Designing a minibinder for a bacterial sulfur carrier protein

The target is the sulfur carrier subunit of molybdopterin synthase from Gemmatimonadota, a small protein that supplies sulfur for making the molybdenum cofactor.

Target sequence: MSLVTVQLFASYAESLGRPTITIPLEAGGTVRDLVENIRSLPGAYVLPESPRVAINRRFASPDQLVDSRDEVALIPPVSGG

The starting design is an 83-residue minibinder: DEILRYYEGTLIVEDEGEDIPVSFNANKLKNGFYKLALINQESGDVFLVSVDEDMEDLEFDADEEDEEFVINAVKKVLKKILQ

Computed backbone of the complex, before any changes:
């Protein structure tokens, strides 16, 4: 079990109440697993079905592995759709 | 740290004679810093930046070839969100 630091912006940070969250993740956990763990938090209703996740300067696929050393951010859409 | 305000938008950054569309999200923090997410819409690169309003303390991770682009993008974002 490692702790992954996730940076939040704009409406995500507002609804989750802070600009950074720390999420526990089992070894071998993926982006998909990380997002599911975030959804259990108060205020996570703001997240869309498939939120954009950036890892180490690139958008990541849901199957990409994540660990505590990664630079991780949830990127909200710009222009509100 | 505590968030005072949020910003988002798009702007054009010139890079080697090209006009690059960049989208951004910014958190203004109570400690006087901004946390930015800059997205190069052509490459898909994402840059996470920490900067104060005077650009005296600017921190980000980027390859050398992208450093000038990121700095220019940060300047434009700050100009847009500051009066």

The site on the target combines nonpolar residues, including Phe9, Ala54, Phe59, Ile75, Pro76 and Val78, with the positively charged Arg57 and Arg58. It extends over Ala10 to a short helix bearing Ala13 and Glu14, and on to Pro19. The binder meets this surface mostly with its four beta strands.

Nothing here is measured experimentally; all structures and binding effects are computational predictions. Each candidate adds substitutions to the best design so far, called the parent. Substitutions always refer to the binder.

Following Y6M+F24I+V46W, the binder is predicted to bind far less tightly. In the parent, Val46 on strand 4 rests against the target's Ala54, Arg57 and Phe59, and its backbone hydrogen-bonds to that of Arg57. The candidate cannot be placed reliably on the target. Tryptophan may be too bulky for the valine's space, though removing the binder's Tyr6 ring could also matter.

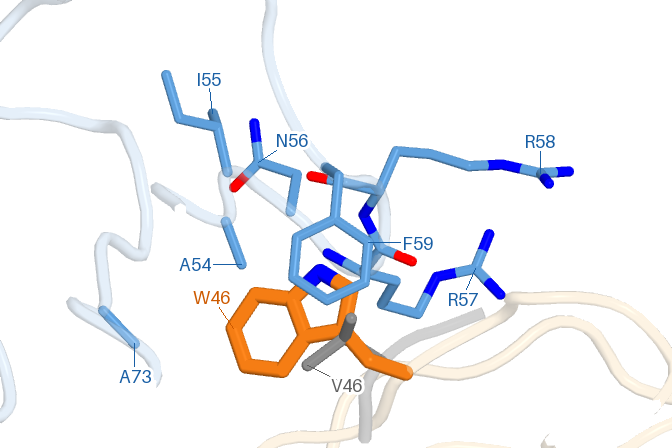
V46W near target Ala54, Arg57 and Phe59, with the old side chain gray, the new one orange and target residues blue. These views use one predicted model apiece and draw its polar contacts as dashes; a bond that most other predictions lack is treated as absent in the text.

Variant K35L+V46E+L48W behaves as a weaker binder in the model, and it docks differently. Binder position 48 leaves the target's Phe9, Glu71 and Ala73 for Arg52 and Phe59, while Leu35 settles against target Arg57, Phe59 and Ile75. Glu46 ends up away from the valine's site, just grazing target Val78, perhaps because burying a charge there is costly.

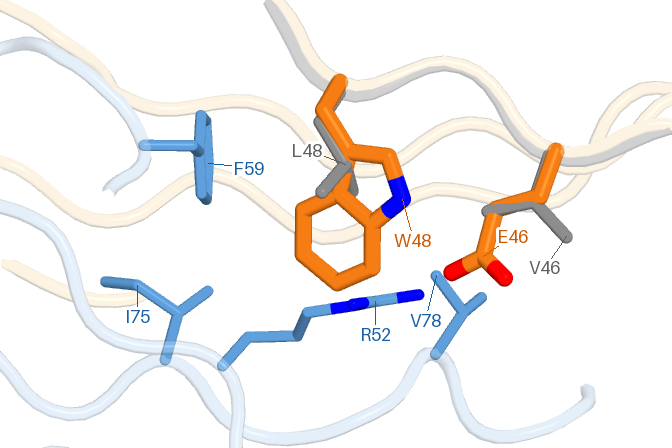
L48W and V46E, with the old binder laid onto the new pose, near target Arg52, Phe59 and Val78.

With N27M+I39W+D61Q, predicted binding holds about steady, and the parent stays. On strand 2, Met27 trades asparagine's hydrogen bonds to the target backbone at Leu8 and Ala10 for nonpolar contact with Phe9, Ala10 and Ala13. On strand 3, Trp39 extends its reach to target Arg52 and Val78. The gains and losses may cancel.

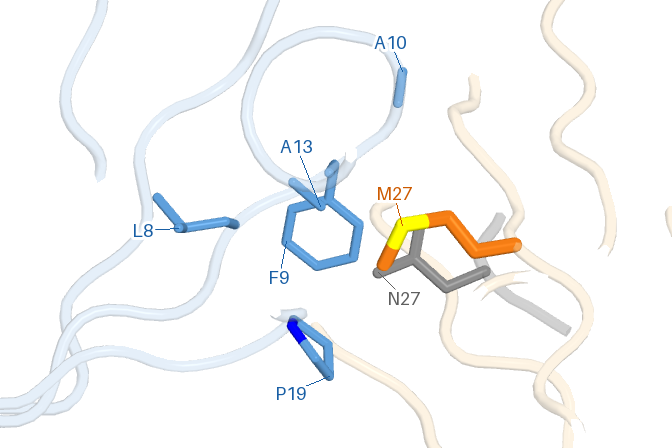
N27M beside target Leu8, Phe9, Ala10 and Ala13.

Next to the parent, the S23T+G44L+V46E variant is predicted to bind far worse. No dependable complex emerges, so there are no new contacts to read. Glutamate again replaces a valine that sits among largely nonpolar groups, and leucine adds bulk nearby on strand 4, where glycine had no side chain. Either could disturb the fit.

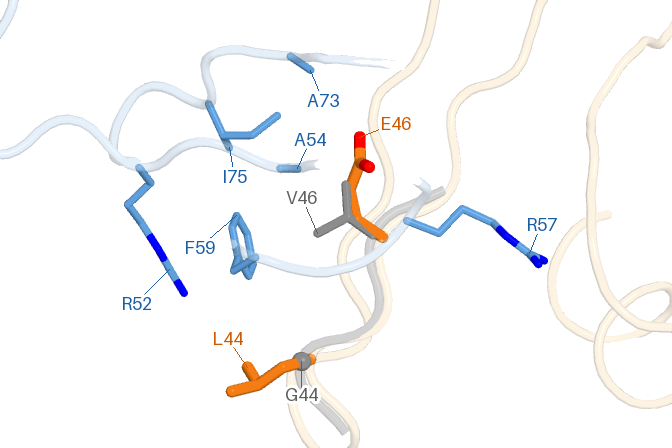
V46E and G44L near target Ala54, Arg57 and Phe59.

Following I3Q+N27L+D63E, the binder is expected to bind about as tightly as the parent. Gln3, in the opening loop, lets go of the target's Ala13 and Pro19, but Leu27 now touches both. The Asn27 hydrogen bonds disappear, while the binder's Lys35 bonds to target Gln7 and the Leu8 backbone. Glu63 preserves the salt bridge to target Arg57. Neighbors seem able to cover for one another here.

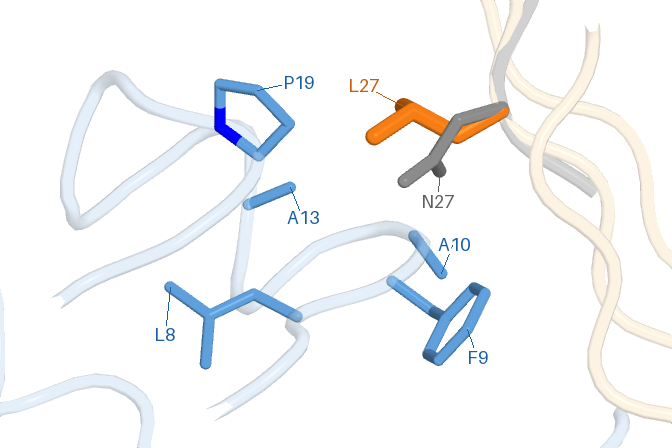
N27L with target Leu8, Ala13 and Pro19.

Variant D1L+V46W+D63W is a severely compromised binder in the prediction, with no trustworthy docking arrangement. Tryptophan probably crowds the Val46 site again, and Trp63 removes the negative charge that paired with target Arg57. Their separate costs cannot be told apart.

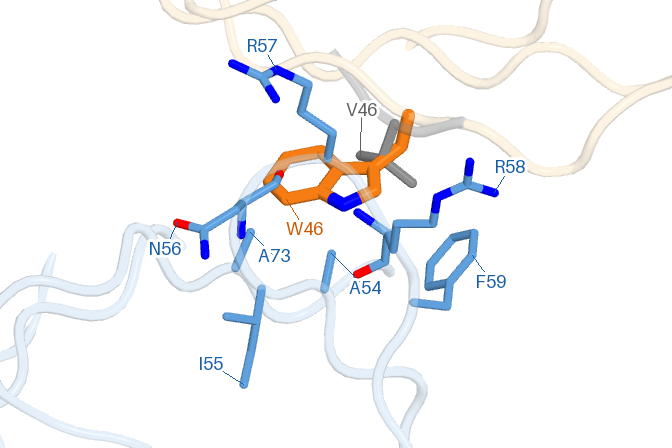
V46W among target Ala54, Arg57, Phe59 and Ala73.

With I3V+K35R+D45N, binding stays roughly level, per the model. The smaller Val3 keeps contact with target Pro19 but loses Ala13, and Arg35 remains at the fringe of the interface. Asn45 gives up the salt bridge from strand 4 to target Arg58, which suggests that this charge pair is dispensable.

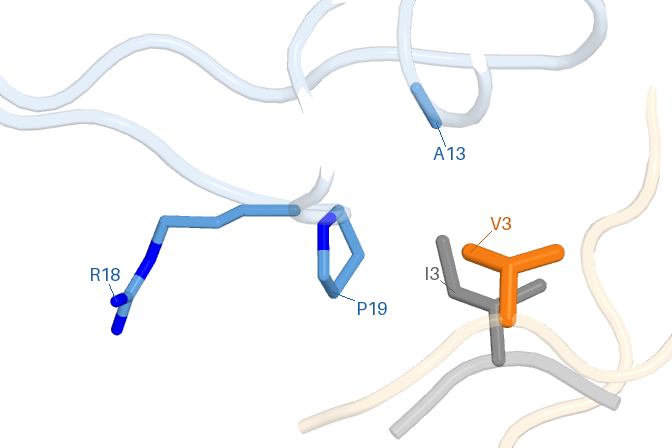
I3V near target Ala13, Arg18 and Pro19.

Compared with the parent, E8D+V46P+N72E is computed to bind worse. Pro46 still lies against the target's Ala54, Arg57 and Phe59, but the backbone hydrogen bond to Arg57 is gone. Proline has no amide hydrogen and fits poorly in a strand, making it the likely cause. Hydrogen bonds from Asp8 to target Ser79 do not rescue the candidate, and Glu72, on the binder's helix, makes no lasting target contact.

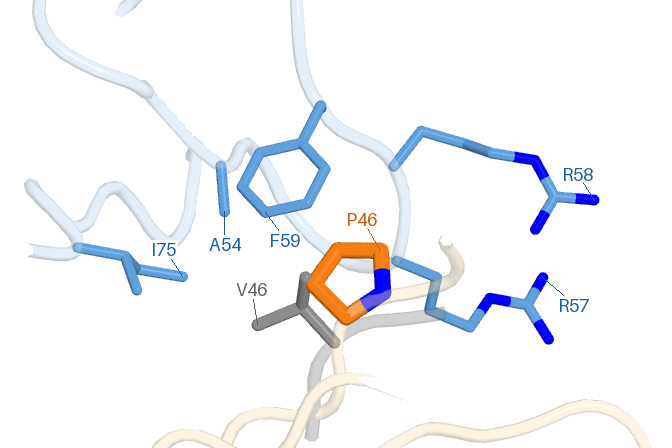
V46P beside target Ala54, Arg57, Arg58 and Phe59.

Following I3W+F24L+D63Q, the binder is predicted to hold the target far less tightly. Trp3 touches more of the target than isoleucine did, adding Glu14 and Arg18. Gln63 loses the salt bridge to target Arg57, although the binder's Asp61 takes it up, and Ser23 slips off target Val78. These contacts do not readily explain so large a drop.

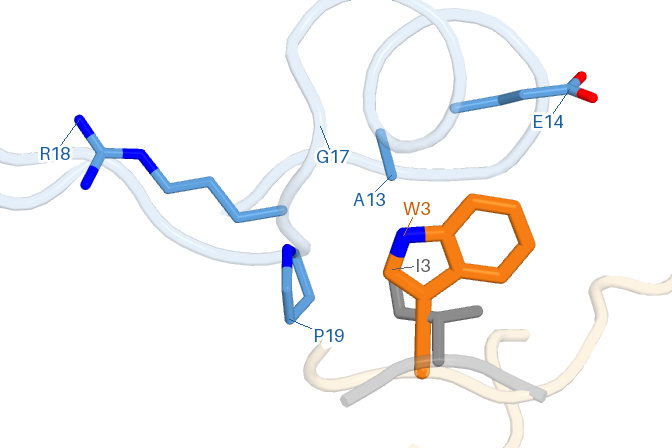
I3W with target Ala13, Glu14, Arg18 and Pro19.

Variant Y6A+I39L+D63E comes out as a poorer binder in the model. Ala6 on strand 1 still meets the target's Ala10 and Glu14, but offers much less surface than tyrosine. Leu39 keeps target Phe59 and loses Ile75. Since Glu63 retains its salt bridge and appeared earlier in a neutral candidate, reduced packing is the likelier explanation.

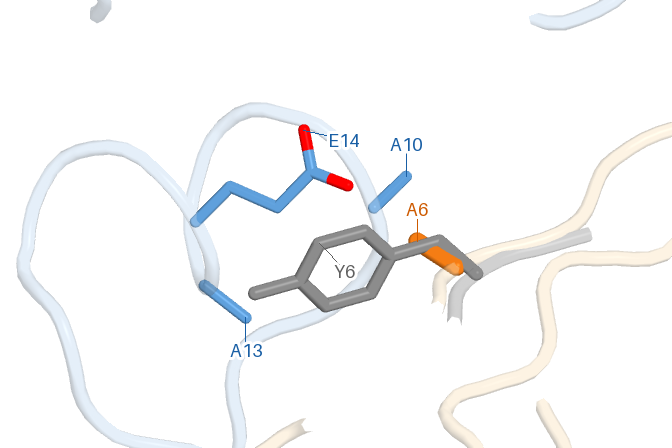
Y6A next to target Ala10, Ala13 and Glu14.

With D1S+Y6E+V46W, computed binding drops sharply, and the binder finds no convincing position on the target. Besides the probable crowding from Trp46, Glu6 would put a negative charge near the target's Glu14. The candidates carrying V46W fare alike despite different companion substitutions, which points toward the tryptophan without isolating it.

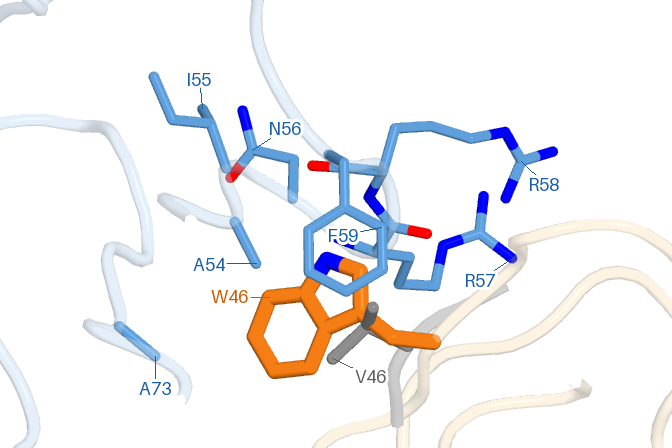
V46W near target Ala54, Asn56, Arg57 and Phe59.

Next to the parent, the T10V+D45T+D61K variant is predicted to bind better, and it becomes the new parent. Thr45 replaces the salt bridge to target Arg58 with a hydrogen bond. Val10 only brushes target Val78, and Lys61, in a loop, lightly touches target Arg57 and Glu71. The contacts offer no clear cause. Valine and threonine both suit beta strands, and lysine may complement Glu71, but the credit belongs to the set.

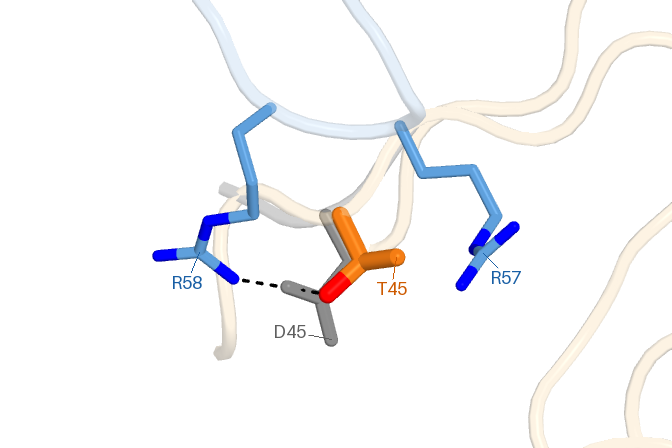
D45T beside target Arg57 and Arg58.

Following F24Y+L36F+A37E, the binder is expected to bind less tightly than its new parent. Glu37 on strand 3 reaches target Ile75 as well as Phe9, while the binder's Asn25 loses contact with target Pro76. Tyr24 and Phe36 have little or no contact with the target. A carboxylate pressed against nonpolar side chains plausibly costs more than its extra contact returns.

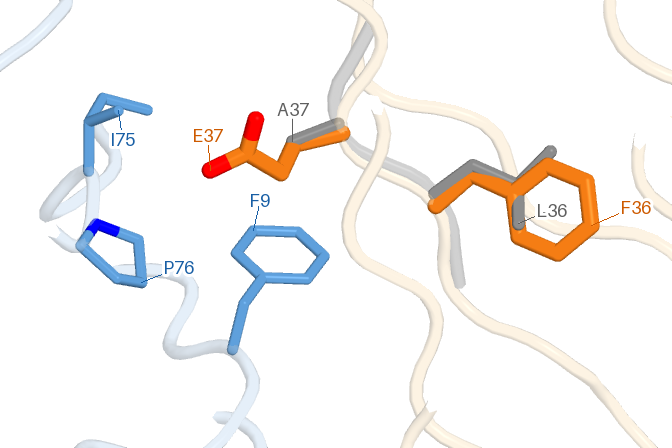
A37E and L36F near target Phe9, Ile75 and Pro76.

Variant Y6F+G44S+F47M behaves as a much weaker binder in the prediction. Phe6 keeps tyrosine's contacts and adds target Ala13, Met47 still meets target Arg57, and Ser44 gains a backbone hydrogen bond to target Phe59. However, the binder's Val46 shifts its packing from Arg57 to Ile75, and Glu8 loses a hydrogen bond that the current parent makes to target Ser79. Strand 4 may sit less well, though the size of the loss is hard to explain from contacts.

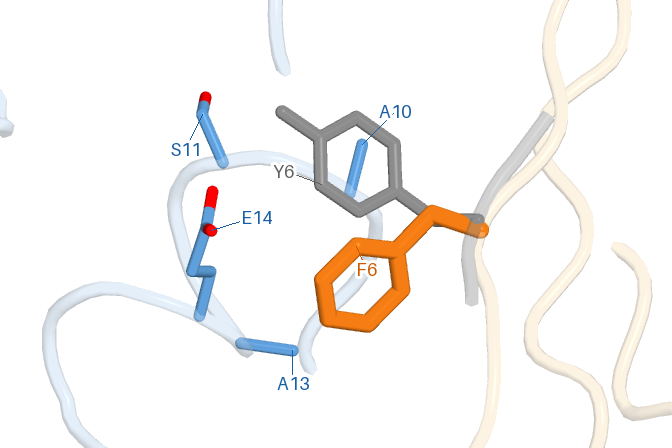
Y6F with target Ala10, Ser11, Ala13 and Glu14.

With F24G+V46Y+K61R, binding falls steeply, per the model, and no reliable bound structure is found. Tyrosine is another large aromatic residue in a space that seems sized for valine. Glycine at binder position 24 could also destabilize strand 2 by making its backbone more flexible.

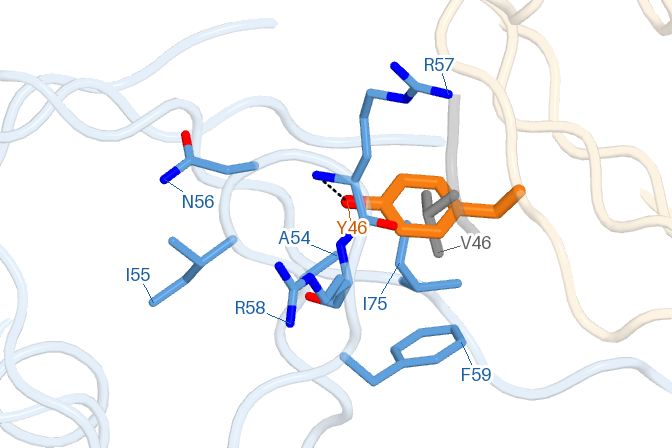
V46Y among target Ala54, Arg57, Phe59 and Ile75.

Set against the parent, N25F+L36M+K75R is predicted to bind better, and all three substitutions are carried forward. Asn25 on strand 2 touched the target's Phe9 and Pro76; Phe25 keeps both and adds Ile75 and Val78. The binder's Leu48 also gains target Gln7, while Glu8 loses its bond to Ser79. Met36 only skims target Phe9, and the binder's Arg75 makes no stable target contact. Covering a nonpolar patch with an aromatic ring is a natural explanation, although N25F is not tested alone.

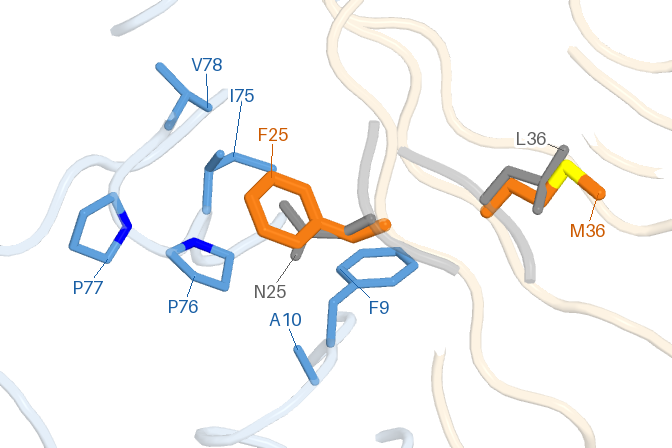
N25F and L36M near target Phe9, Ile75, Pro76 and Val78.

Following D1S+E8D+V51T, the binder is predicted to bind about as tightly as the parent, which is retained. Ser1 and Thr51 have no persistent target contact, and position 8 exchanges a faint touch on target Ala10 for one on Ser79. New contacts from the binder's Glu2 to target Pro19 and from Lys35 to target Gln7 bring no evident net gain.

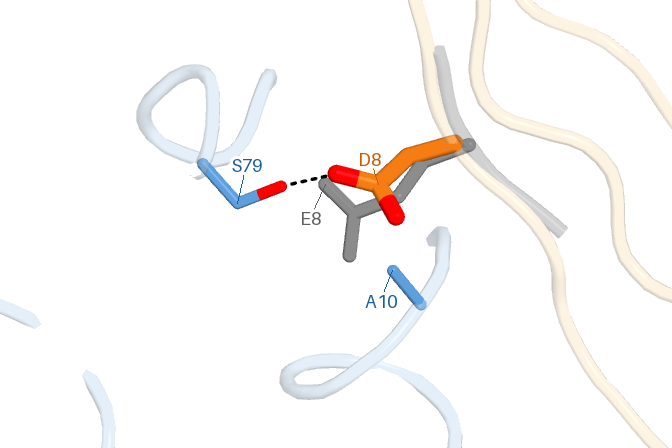
E8D with target Ala10 and Ser79.

The best design overall combines T10V+D45T+D61K with N25F+L36M+K75R. It is predicted to bind far better than the starting design, and its interface is modeled with confidence.

Final sequence: DEILRYYEGVLIVEDEGEDIPVSFFANKLKNGFYKMALINQESGTVFLVSVDEDMEDLEFKADEEDEEFVINAVRKVLKKILQ

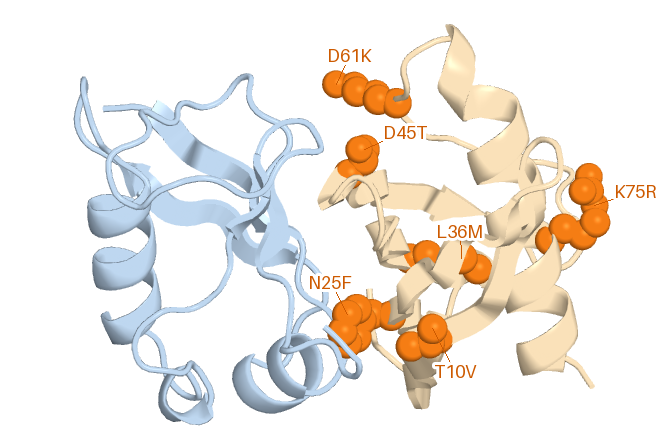
The final complex, with the target pale blue, the binder pale orange and side chains that differ from the start as orange spheres.

The predictions favor a binder that covers this target's nonpolar surface with side chains of matching size. The clearest preference is for a compact valine at binder position 46, fitted against target Ala54, Arg57 and Phe59 with its backbone hydrogen bond intact. Every candidate with tryptophan, tyrosine, glutamate or proline there is predicted to bind worse. Around target Phe9, the favored design uses an aromatic Phe25, a small Ala37 and an aliphatic Leu48. Its Ile39 covers target Phe59, its Phe47 lies against Arg57, and its Tyr6 rests on Ala10, Ser11 and Glu14.

Among polar contacts, the predictions favor keeping an acidic residue at binder position 63 to pair with target Arg57, while position 45 can be neutral. Position 27 accepts either a hydrogen-bonding asparagine or a medium-sized nonpolar residue. Beyond position 46, they argue more tentatively against a charge at 37, tryptophan at 3 and replacing Tyr6. Because the substitutions come in groups, all of these preferences are inferences, but together they favor leaving the backbone pairing of strand 4 undisturbed and adding nonpolar surface where the target has room for it.